Student: The target is a regulatory protein of the Spx/MgsR family, which binds RNA polymerase: MLLVIGIKNCNTIQKTLKWLDEKGVEYDFRDVKKDPLSDEELHDIVSKLSLETVINKRGTKWRSLDVADKNLNDQELFDLLADNQTMIKRPVIYRDEAVLIGFDEEAFTAFLELD
The starting binder is an antibody Fv, VH and VL: VH: EVQLQESGPSLVKPSQTLSLTCSVTGDSIANHFWSWIRKFPGNKLEYMGYIYGDRRIYYHPSLKSRISITRDTSKNQYYLQLNSVTTEDTATYYCARWLGLYWGQGTSVTVSS VL: DIVLTQSPATLSVTPGDSVSLSCRASQSVSFFLHWYQQKSHESPRLLIKYASRLESGIPSRFSGSGSGTDFTLSINSVETEDFGMYFCQQDNILPTTFGGGTKLEIK

This is the structural model for those sequences.
């Protein structure tokens, strides 16, 4: 059973869920807008993938925070991400303790061990 | 306030299985990471593993062949089984929320014939 | 595994002194470094999480600093209840590891 983490009404999430449905893969979905990650849950993702990989710096939310010139350290970035979880790149997918981020059909196939 | 309490035998014979229970109050174990950690004589600490949900389980590589961590959400408890114990497994065993941030009271276990 | 080296091994002080305890990691742990106090026959008590965040209920005389490989726990004006063992933990890279501890004792 996979866990897919993201924002329910996001196009990338809908594409991900459709792809999983077509492959017959069972999953649970967690919407971070309704059920935000705890610091511990975010910690697990960041320690496995890195802050650089997890933060979506290309979105309007990152730009609206106007923090690029502030030279934030990693702890400050982690806190910002915890408080603004729409900046987490999506999807985040857990298979057991292993985690993958972003939509990529080839990466998904390898990660899920599909034919 | 989250509280964790370990329970189980204080004496186990070599080659037997050590079985411990962590009882949690103040929060549901259905979410979050729940860990086992042990402290050897001489104050050395060793992380043993965690359980998060039904499928996210981590075991320390040195213990992987003989450790099992399970849970029962209806009882709000999670469990440690350590197979084939030796005297080197004598330690104080702690349950903990996350990877050690919030610890239980600890239970002393001696492995001796 | 990441080795955490704490120094000094023992620190003897008089109440009212200010002290700093060191934790050095064998490779970067970013800010995923935590500090605990453990008194005899008690469980570890979290003081500082994520290098510098004071845990709720911990006196403000405790503070933490550092990132990467070098971390410091500071106690401003040590009180009698502060004597005991202090150890650090990293949880950036599994398995999480612990330092060997610093014993803070009365001079």
Where does the binder sit?

Tutor: On two target helices and a nearby edge. VH covers the acidic helix around E40, E41 and D44, and reaches the patch formed by M1, L3, Y94, D96 and E97. VL sits over H43 and the second helix, D74 to D79. Residues are numbered sequentially along each chain. Both the structures and the verdicts on them are computed, not measured, so whether any design really binds is unknown.

Student: The first design swaps R to Q at position 55 of VH. What does R55 do?

Tutor: It lies against the target's M1. With Q, the modelled interface holds level, so the start remains the current lead. Q55 still rests on M1 and its side chain hydrogen-bonds to M1's backbone, but S52 of VL loses its bond to the target's Q75. One polar contact gained and one lost may simply balance.

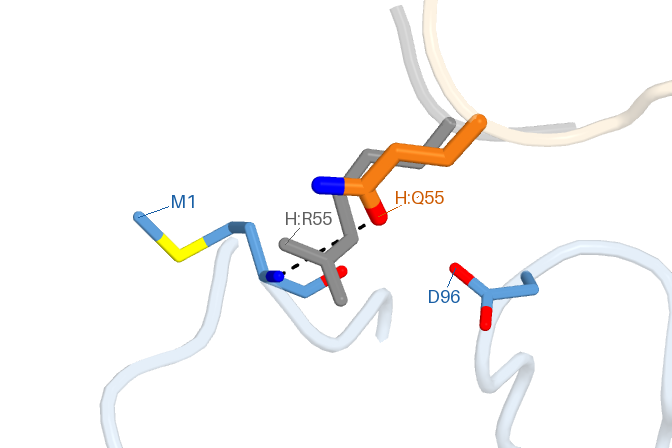
VH R55Q beside M1 and D96 of the target, with the old side chain in gray, the new one in orange and target residues in blue. Throughout, dashed lines are the polar contacts of just the one model drawn; the text counts only contacts that most of the models share.

Student: Next door, R to L at position 56 of VH?

Tutor: R56 lies over the target's Y94, D96 and E97. The modelled interface improves with the swap, and this design becomes the current lead. L56 covers L3, Y94, R95 and D96, and Y52 of VH now reaches L3 and Y94 too. A greasy side chain probably suits L3 and Y94 better than a charged one.

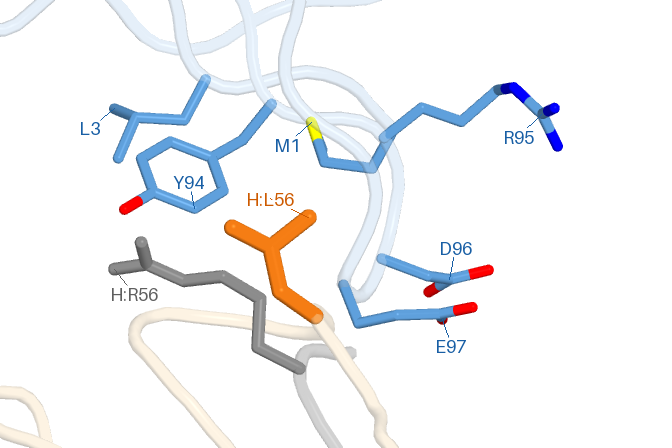
VH R56L near M1, L3, Y94, R95, D96 and E97 of the target.

Student: Two VH swaps come together now: D to V at position 54 and I to T at position 57.

Tutor: D54 sits close to the target's D28, negative beside negative, while I57 hydrogen-bonds to D96 through its backbone. Again the modelled interface improves, and the pair is carried forward. V54 only grazes D28, and T57 keeps the backbone bond. Relief from the like charges is a likely reason, though the two swaps are never separated.

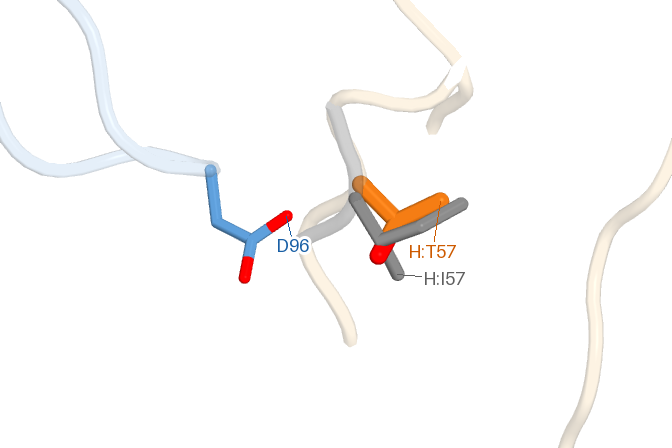
VH I57T beside the target's D96.

Student: What about Y to W at position 50 of VH?

Tutor: Y50 hydrogen-bonds to the target's K48. Here the modelled interface deteriorates, and the current lead stays. W50 leans on E97 instead, the K48 bond is gone, and VL's Y50 and D91 both lose hydrogen bonds to H43. The bulkier ring may disturb its surroundings.

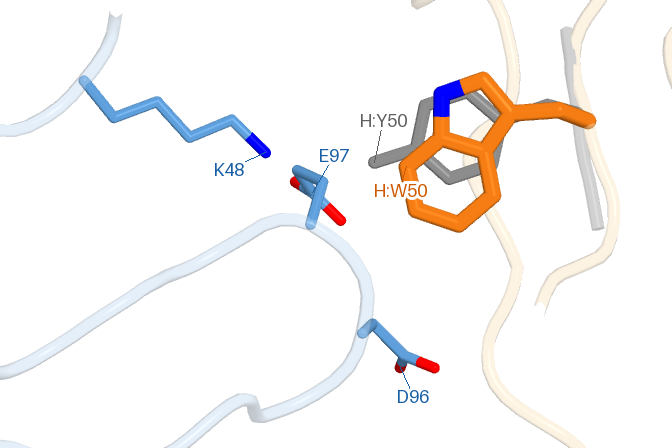
VH Y50W with K48, D96 and E97 of the target.

Student: Then four at once: R to I at 55 and W to R at 98 in VH, R to H at 53 and D to L at 91 in VL.

Tutor: In the current lead, R55 touches M1 and pairs with the target's E26. W98 spreads over E40, H43 and D44, R53 pairs with D79, and D91 bonds to H43 through backbone and side chain. The modelled interface deteriorates severely, and the current lead is kept. The binder no longer settles in a dependable position, so no new contacts can be read. Losing a broad aromatic surface and two charge pairs together may be too much, but no single swap can be blamed.

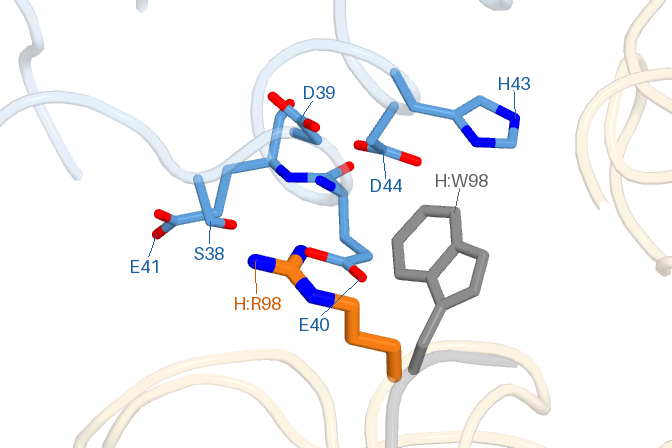
VH W98R, laid onto the earlier design's pose, near S38, D39, E40, E41, H43 and D44 of the target.

Student: Consider N to R at position 31 and L to Y at position 99, both in VH.

Tutor: Neither N31 nor L99 has a steady contact with the target. The modelled interface is essentially unchanged, and the current lead stands. R31 pairs with the target's D35 but also sits near its R30, while Y99 just brushes D44. Attraction and repulsion at R31 may cancel.

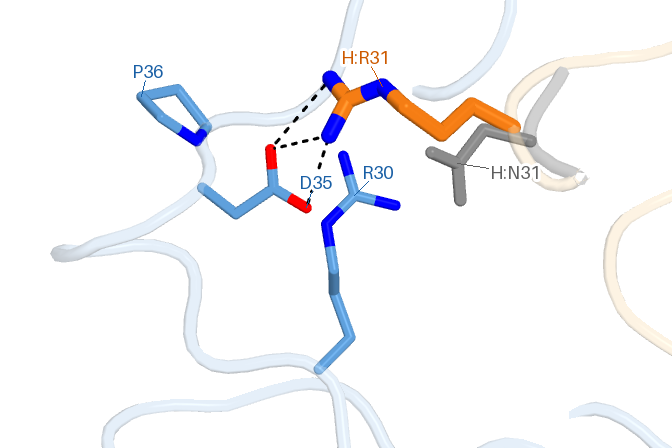
VH N31R near R30, D35 and P36 of the target.

Student: Another VH set: Y to L at 58, W to F at 98, L to R at 101 and Y to R at 102.

Tutor: Y58 rests on the target's E97, W98 covers E40, H43 and D44, L101 touches E40, and Y102 has no steady contact. Made together, these swaps cost a lot: the modelled interface deteriorates sharply, and the current lead remains. L58 stays on E97, F98 keeps E40 and H43 but not D44, R101 only skims E40 and H43, and R102 touches nothing steadily. Since K64 of VH even gains a salt bridge to E97, the contacts don't explain so large a drop.

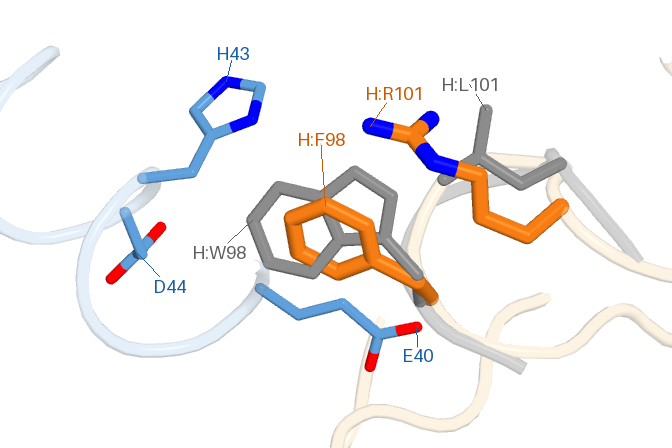
VH W98F and L101R beside E40, H43 and D44 of the target.

Student: A single VL swap, S to N at position 52?

Tutor: S52 hardly meets the target's Q75 in the current lead. No real change follows in the modelled interface, so the lead is kept. N52 does hydrogen-bond to Q75, but one extra polar contact seems to count for little here.

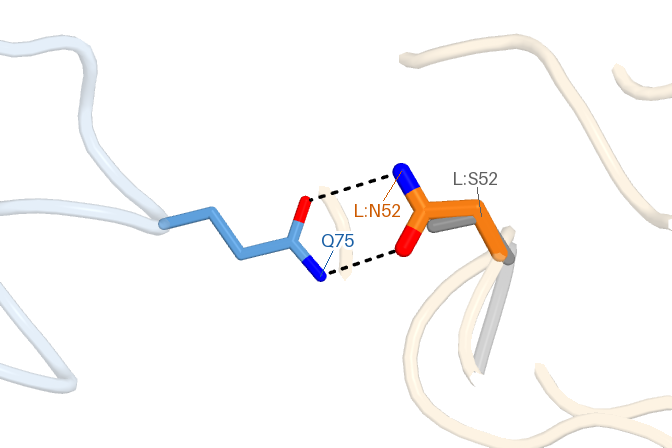
VL S52N beside the target's Q75.

Student: Back in VH: V to I at 54, T to D at 57, R to E at 97 and L to F at 101.

Tutor: V54 grazes the target's D28, T57 holds D96 by its backbone, R97 comes near E40, and L101 touches E40. The modelled interface deteriorates heavily, with no dependable placement left, and the current lead survives. Two of the swaps bring negative charge towards the target's acidic D96 and E40, so repulsion is a fair suspicion, not an isolated cause.

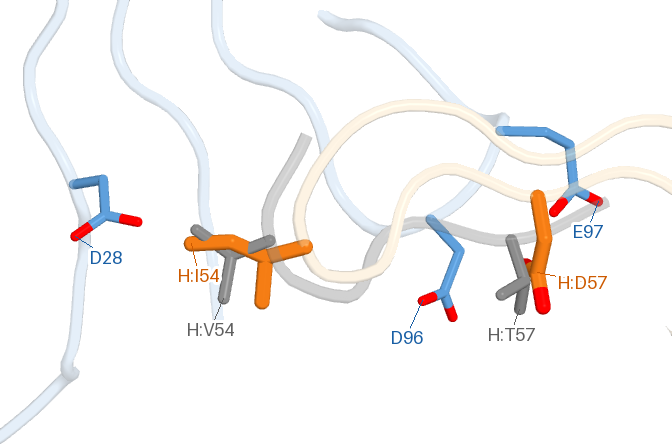
VH T57D and V54I near D28, D96 and E97 of the target.

Student: The opposite charge, then: F to R at 33, Y to L at 52 and T to K at 57 in VH, with L to T at 94 in VL.

Tutor: F33 lies on the target's E41 and D44. Y52 covers L3, E41 and Y94 and hydrogen-bonds to E41, T57 has its backbone bond to D96, and L94 skims K48 and E97. This group also makes the modelled interface deteriorate drastically. The binder finds no settled position, and the current lead stays. Added positive charge evidently doesn't rescue the set; the loss of two aromatic rings may weigh more, though the swaps can't be told apart.

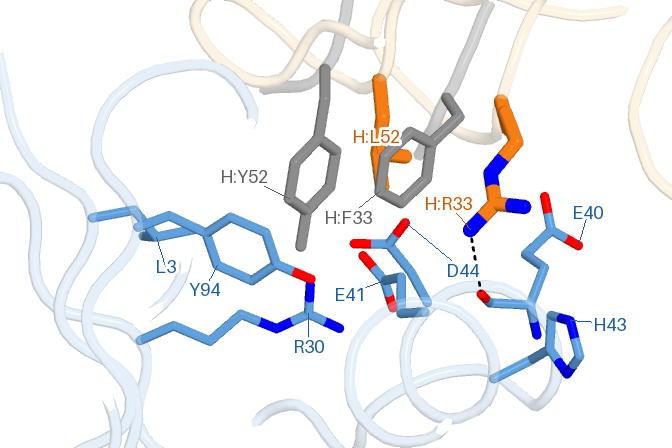
VH Y52L and F33R near L3, R30, E40, E41, H43, D44 and Y94 of the target.

Student: Y to W at position 52 of VH, paired with F to G at position 32 of VL?

Tutor: Y52 has the contacts just described, and F32 lies on the target's H43 and S47. The modelled interface comes out even, and the current lead is retained. W52 keeps every one of Y52's contacts, including the bond to E41. G32 scarcely meets H43, but F31 of VL moves onto it, while W98 of VH lets go of H43 and D44. Tryptophan, also aromatic and able to hydrogen-bond, seems a workable stand-in for tyrosine.

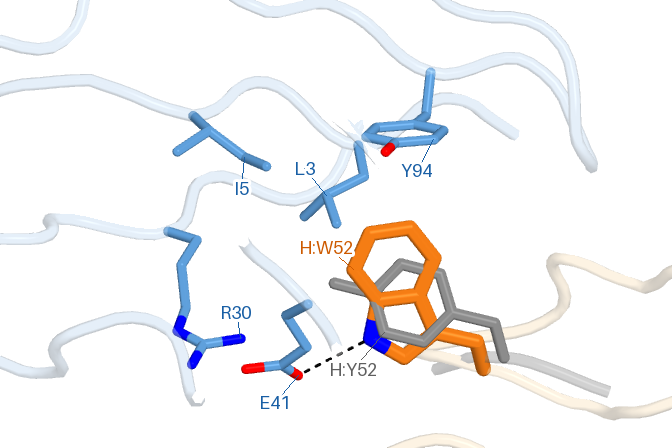
VH Y52W with L3, I5, R30, E41 and Y94 of the target.

Student: L to S at position 56 of VH, on its own?

Tutor: L56 covers the target's L3, Y94, R95 and D96. With serine the modelled interface deteriorates, and the current lead holds. S56 touches only D96, and T57's backbone bond to D96 disappears. Serine is probably too small and polar to cover L3 and Y94.

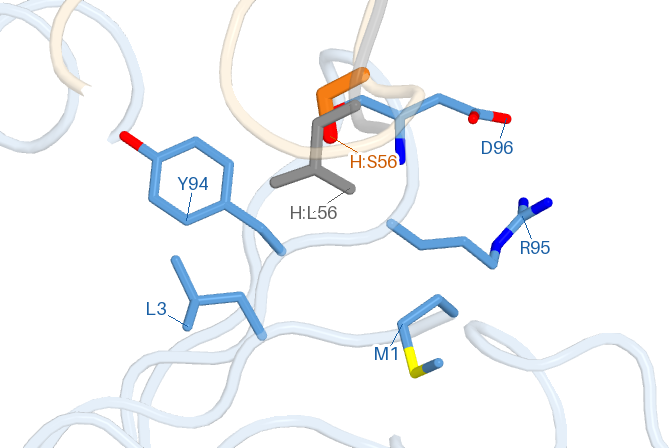
VH L56S near M1, L3, Y94, R95 and D96 of the target.

Student: And D to L at position 91 of VL, also alone?

Tutor: D91 hydrogen-bonds to the target's H43 through both backbone and side chain. The modelled interface neither gains nor loses noticeably, leaving the current lead in place. L91 keeps the backbone bond and still rests on H43, so the acidic side chain looks dispensable.

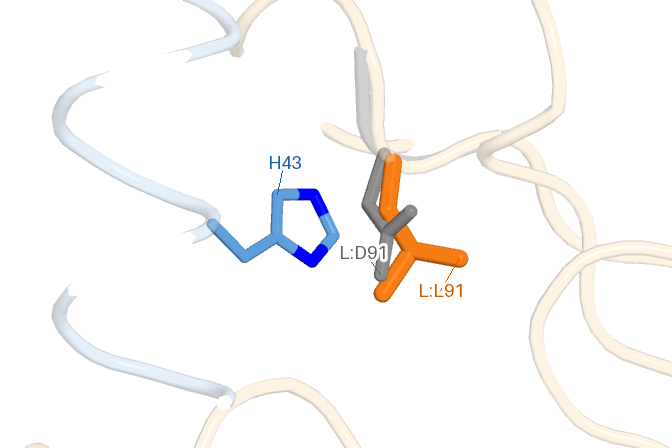
VL D91L beside the target's H43.

Student: Y to L at 50, Y to R at 52 and Y to H at 58 in VH, plus S to L at 30 in VL?

Tutor: Y50 bonds to the target's K48, Y52 covers L3, E41 and Y94, Y58 rests on E97, and S30 skims D74. Together the swaps make the modelled interface deteriorate profoundly; the pose falls apart, and the current lead is unchanged. Leucine can't make Y50's hydrogen bond, and arginine lacks Y52's ring, but the shares of blame stay unknown.

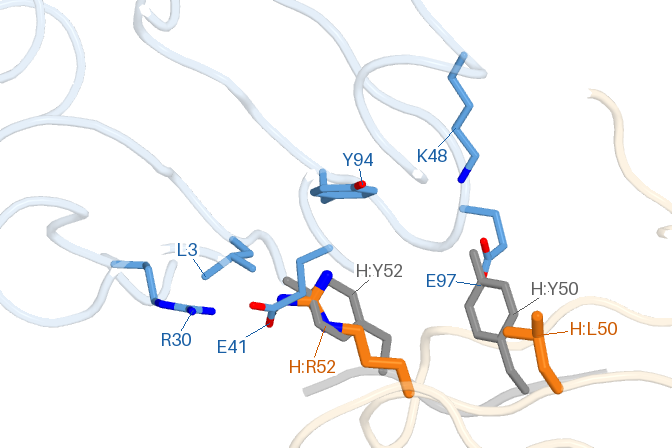
VH Y52R and Y50L near L3, R30, E41, K48, Y94 and E97 of the target.

Student: In VL, F to L at position 31 and N to L at position 92.

Tutor: F31 lies across the target's D74, Q75 and F78; N92 lightly meets S47. A steep fall follows: the modelled interface deteriorates far below the current lead, which stays. L31 just grazes Q75, L92 settles on S47, and the hydrogen bonds from VL's Y50 and D91 to H43 vanish. Leucine, smaller and without a ring, probably can't replace F31's cover, though N92 changes too.

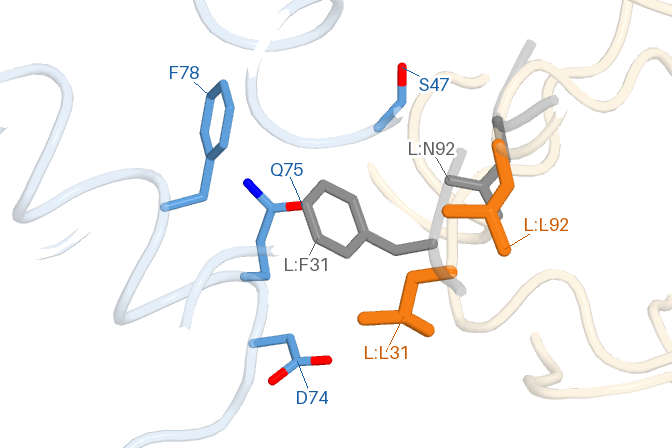
VL F31L and N92L near S47, D74, Q75 and F78 of the target.

Student: F to N at position 33 of VH, with S to H at position 52 of VL?

Tutor: F33 rests on the target's E41 and D44, while S52 barely reaches Q75. The modelled interface deteriorates severely, no stable placement emerges, and the current lead remains. Asparagine is small and has no ring to fill F33's place, a plausible reason that the paired swap leaves unproven.

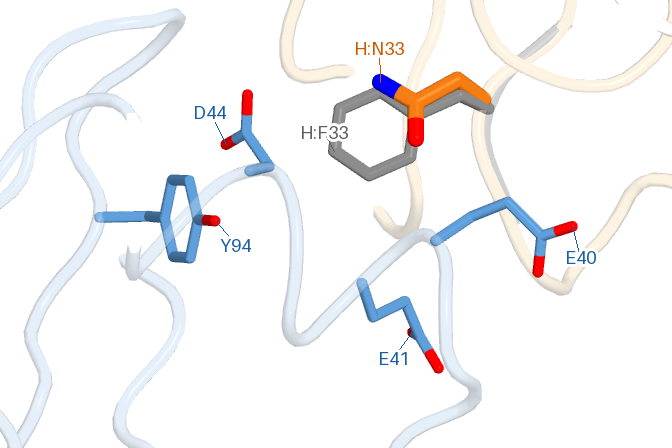
VH F33N, laid onto the earlier design's pose, near E40, E41, D44 and Y94 of the target.

Student: H to R at 32, Y to M at 52 and R to V at 55 in VH, with H to N at 34 in VL?

Tutor: H32 skims the target's S38 and E41, Y52 covers L3, E41 and Y94, R55 touches M1 and pairs with E26, and H34 grazes H43. The modelled interface deteriorates by a wide margin, so the current lead is kept. M52 holds only Y94, V55 keeps M1 but not E26, and R32 and N34 have no steady contact. Methionine lacks tyrosine's ring and hydroxyl, which may matter most, but four swaps are mixed here.

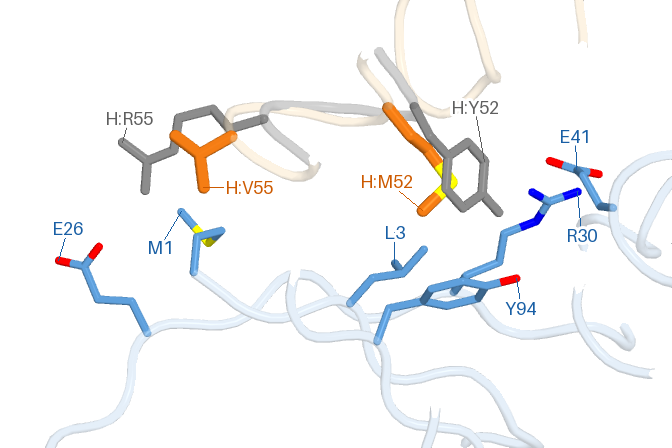
VH Y52M and R55V near M1, L3, E26, R30, E41 and Y94 of the target.

Student: H to G at 32, G to Y at 53 and L to Y at 99 in VH, with D to T at 91 in VL?

Tutor: H32 and D91 have the contacts already given; G53 and L99 have none that are steady. The modelled interface improves, and this design becomes the current lead. Y53 covers the target's M1, L3 and D28 and hydrogen-bonds to D28, Y99 lies on H43, T91 keeps both bonds to H43, and G32 hardly meets E40. The new tyrosine contacts are a likely source of the gain, but the four swaps aren't separated.

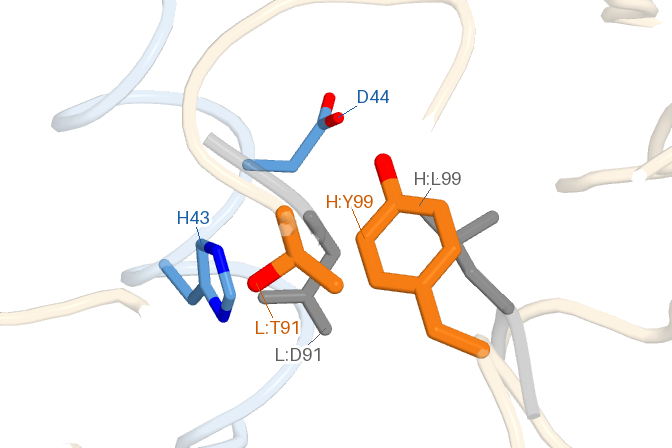
VL D91T and VH L99Y near H43 and D44 of the target.

Student: Which design is best overall?

Tutor: That one, with nothing after it to displace it. Its modelled interface is far better than the start's, and it carries L56, V54, T57, G32, Y53 and Y99 in VH and T91 in VL: VH: EVQLQESGPSLVKPSQTLSLTCSVTGDSIANGFWSWIRKFPGNKLEYMGYIYYVRLTYYHPSLKSRISITRDTSKNQYYLQLNSVTTEDTATYYCARWYGLYWGQGTSVTVSS VL: DIVLTQSPATLSVTPGDSVSLSCRASQSVSFFLHWYQQKSHESPRLLIKYASRLESGIPSRFSGSGSGTDFTLSINSVETEDFGMYFCQQTNILPTTFGGGTKLEIK

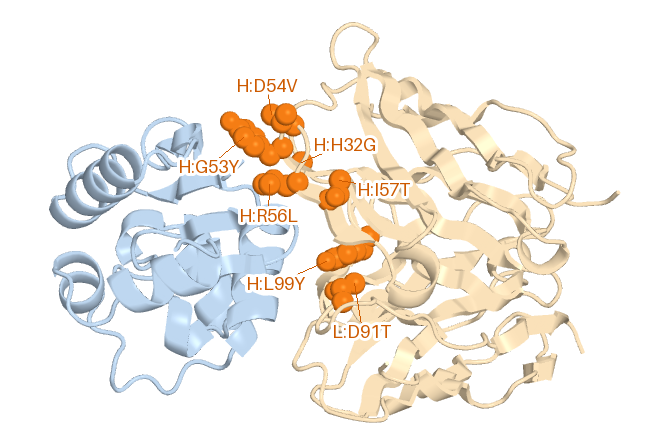
The whole final complex, with the target in pale blue, the binder in pale orange and the side chains that differ from the start as orange spheres.

Student: So what does this target want from a binder?

Tutor: The predictions favor a greasy side chain at VH 56, over L3 and Y94; leucine beats both arginine and serine there, each tested alone. They favor tyrosine over tryptophan at VH 50, by K48. At VH 52 they favor an aromatic residue that can hydrogen-bond to E41: tryptophan holds level, while leucine, arginine and methionine appear only in failing groups. Y53 looks useful beside M1, L3 and D28.

F33 and W98 of VH and F31 of VL seem to want their large rings, but every swap there comes with others. R97 of VH and R53 of VL pair with the target's E40 and D79, and seem worth keeping on the same uncertain terms. VL 91 is forgiving while its backbone bond to H43 survives, and VH 55 and VL 52 each accept one polar swap.

What to avoid, with less certainty, is negative charge facing D28, E40 or D96. Nor does the acidic surface make arginine a safe replacement for an aromatic contact: it appears at VH 33, 52 and 98 only in groups that fail.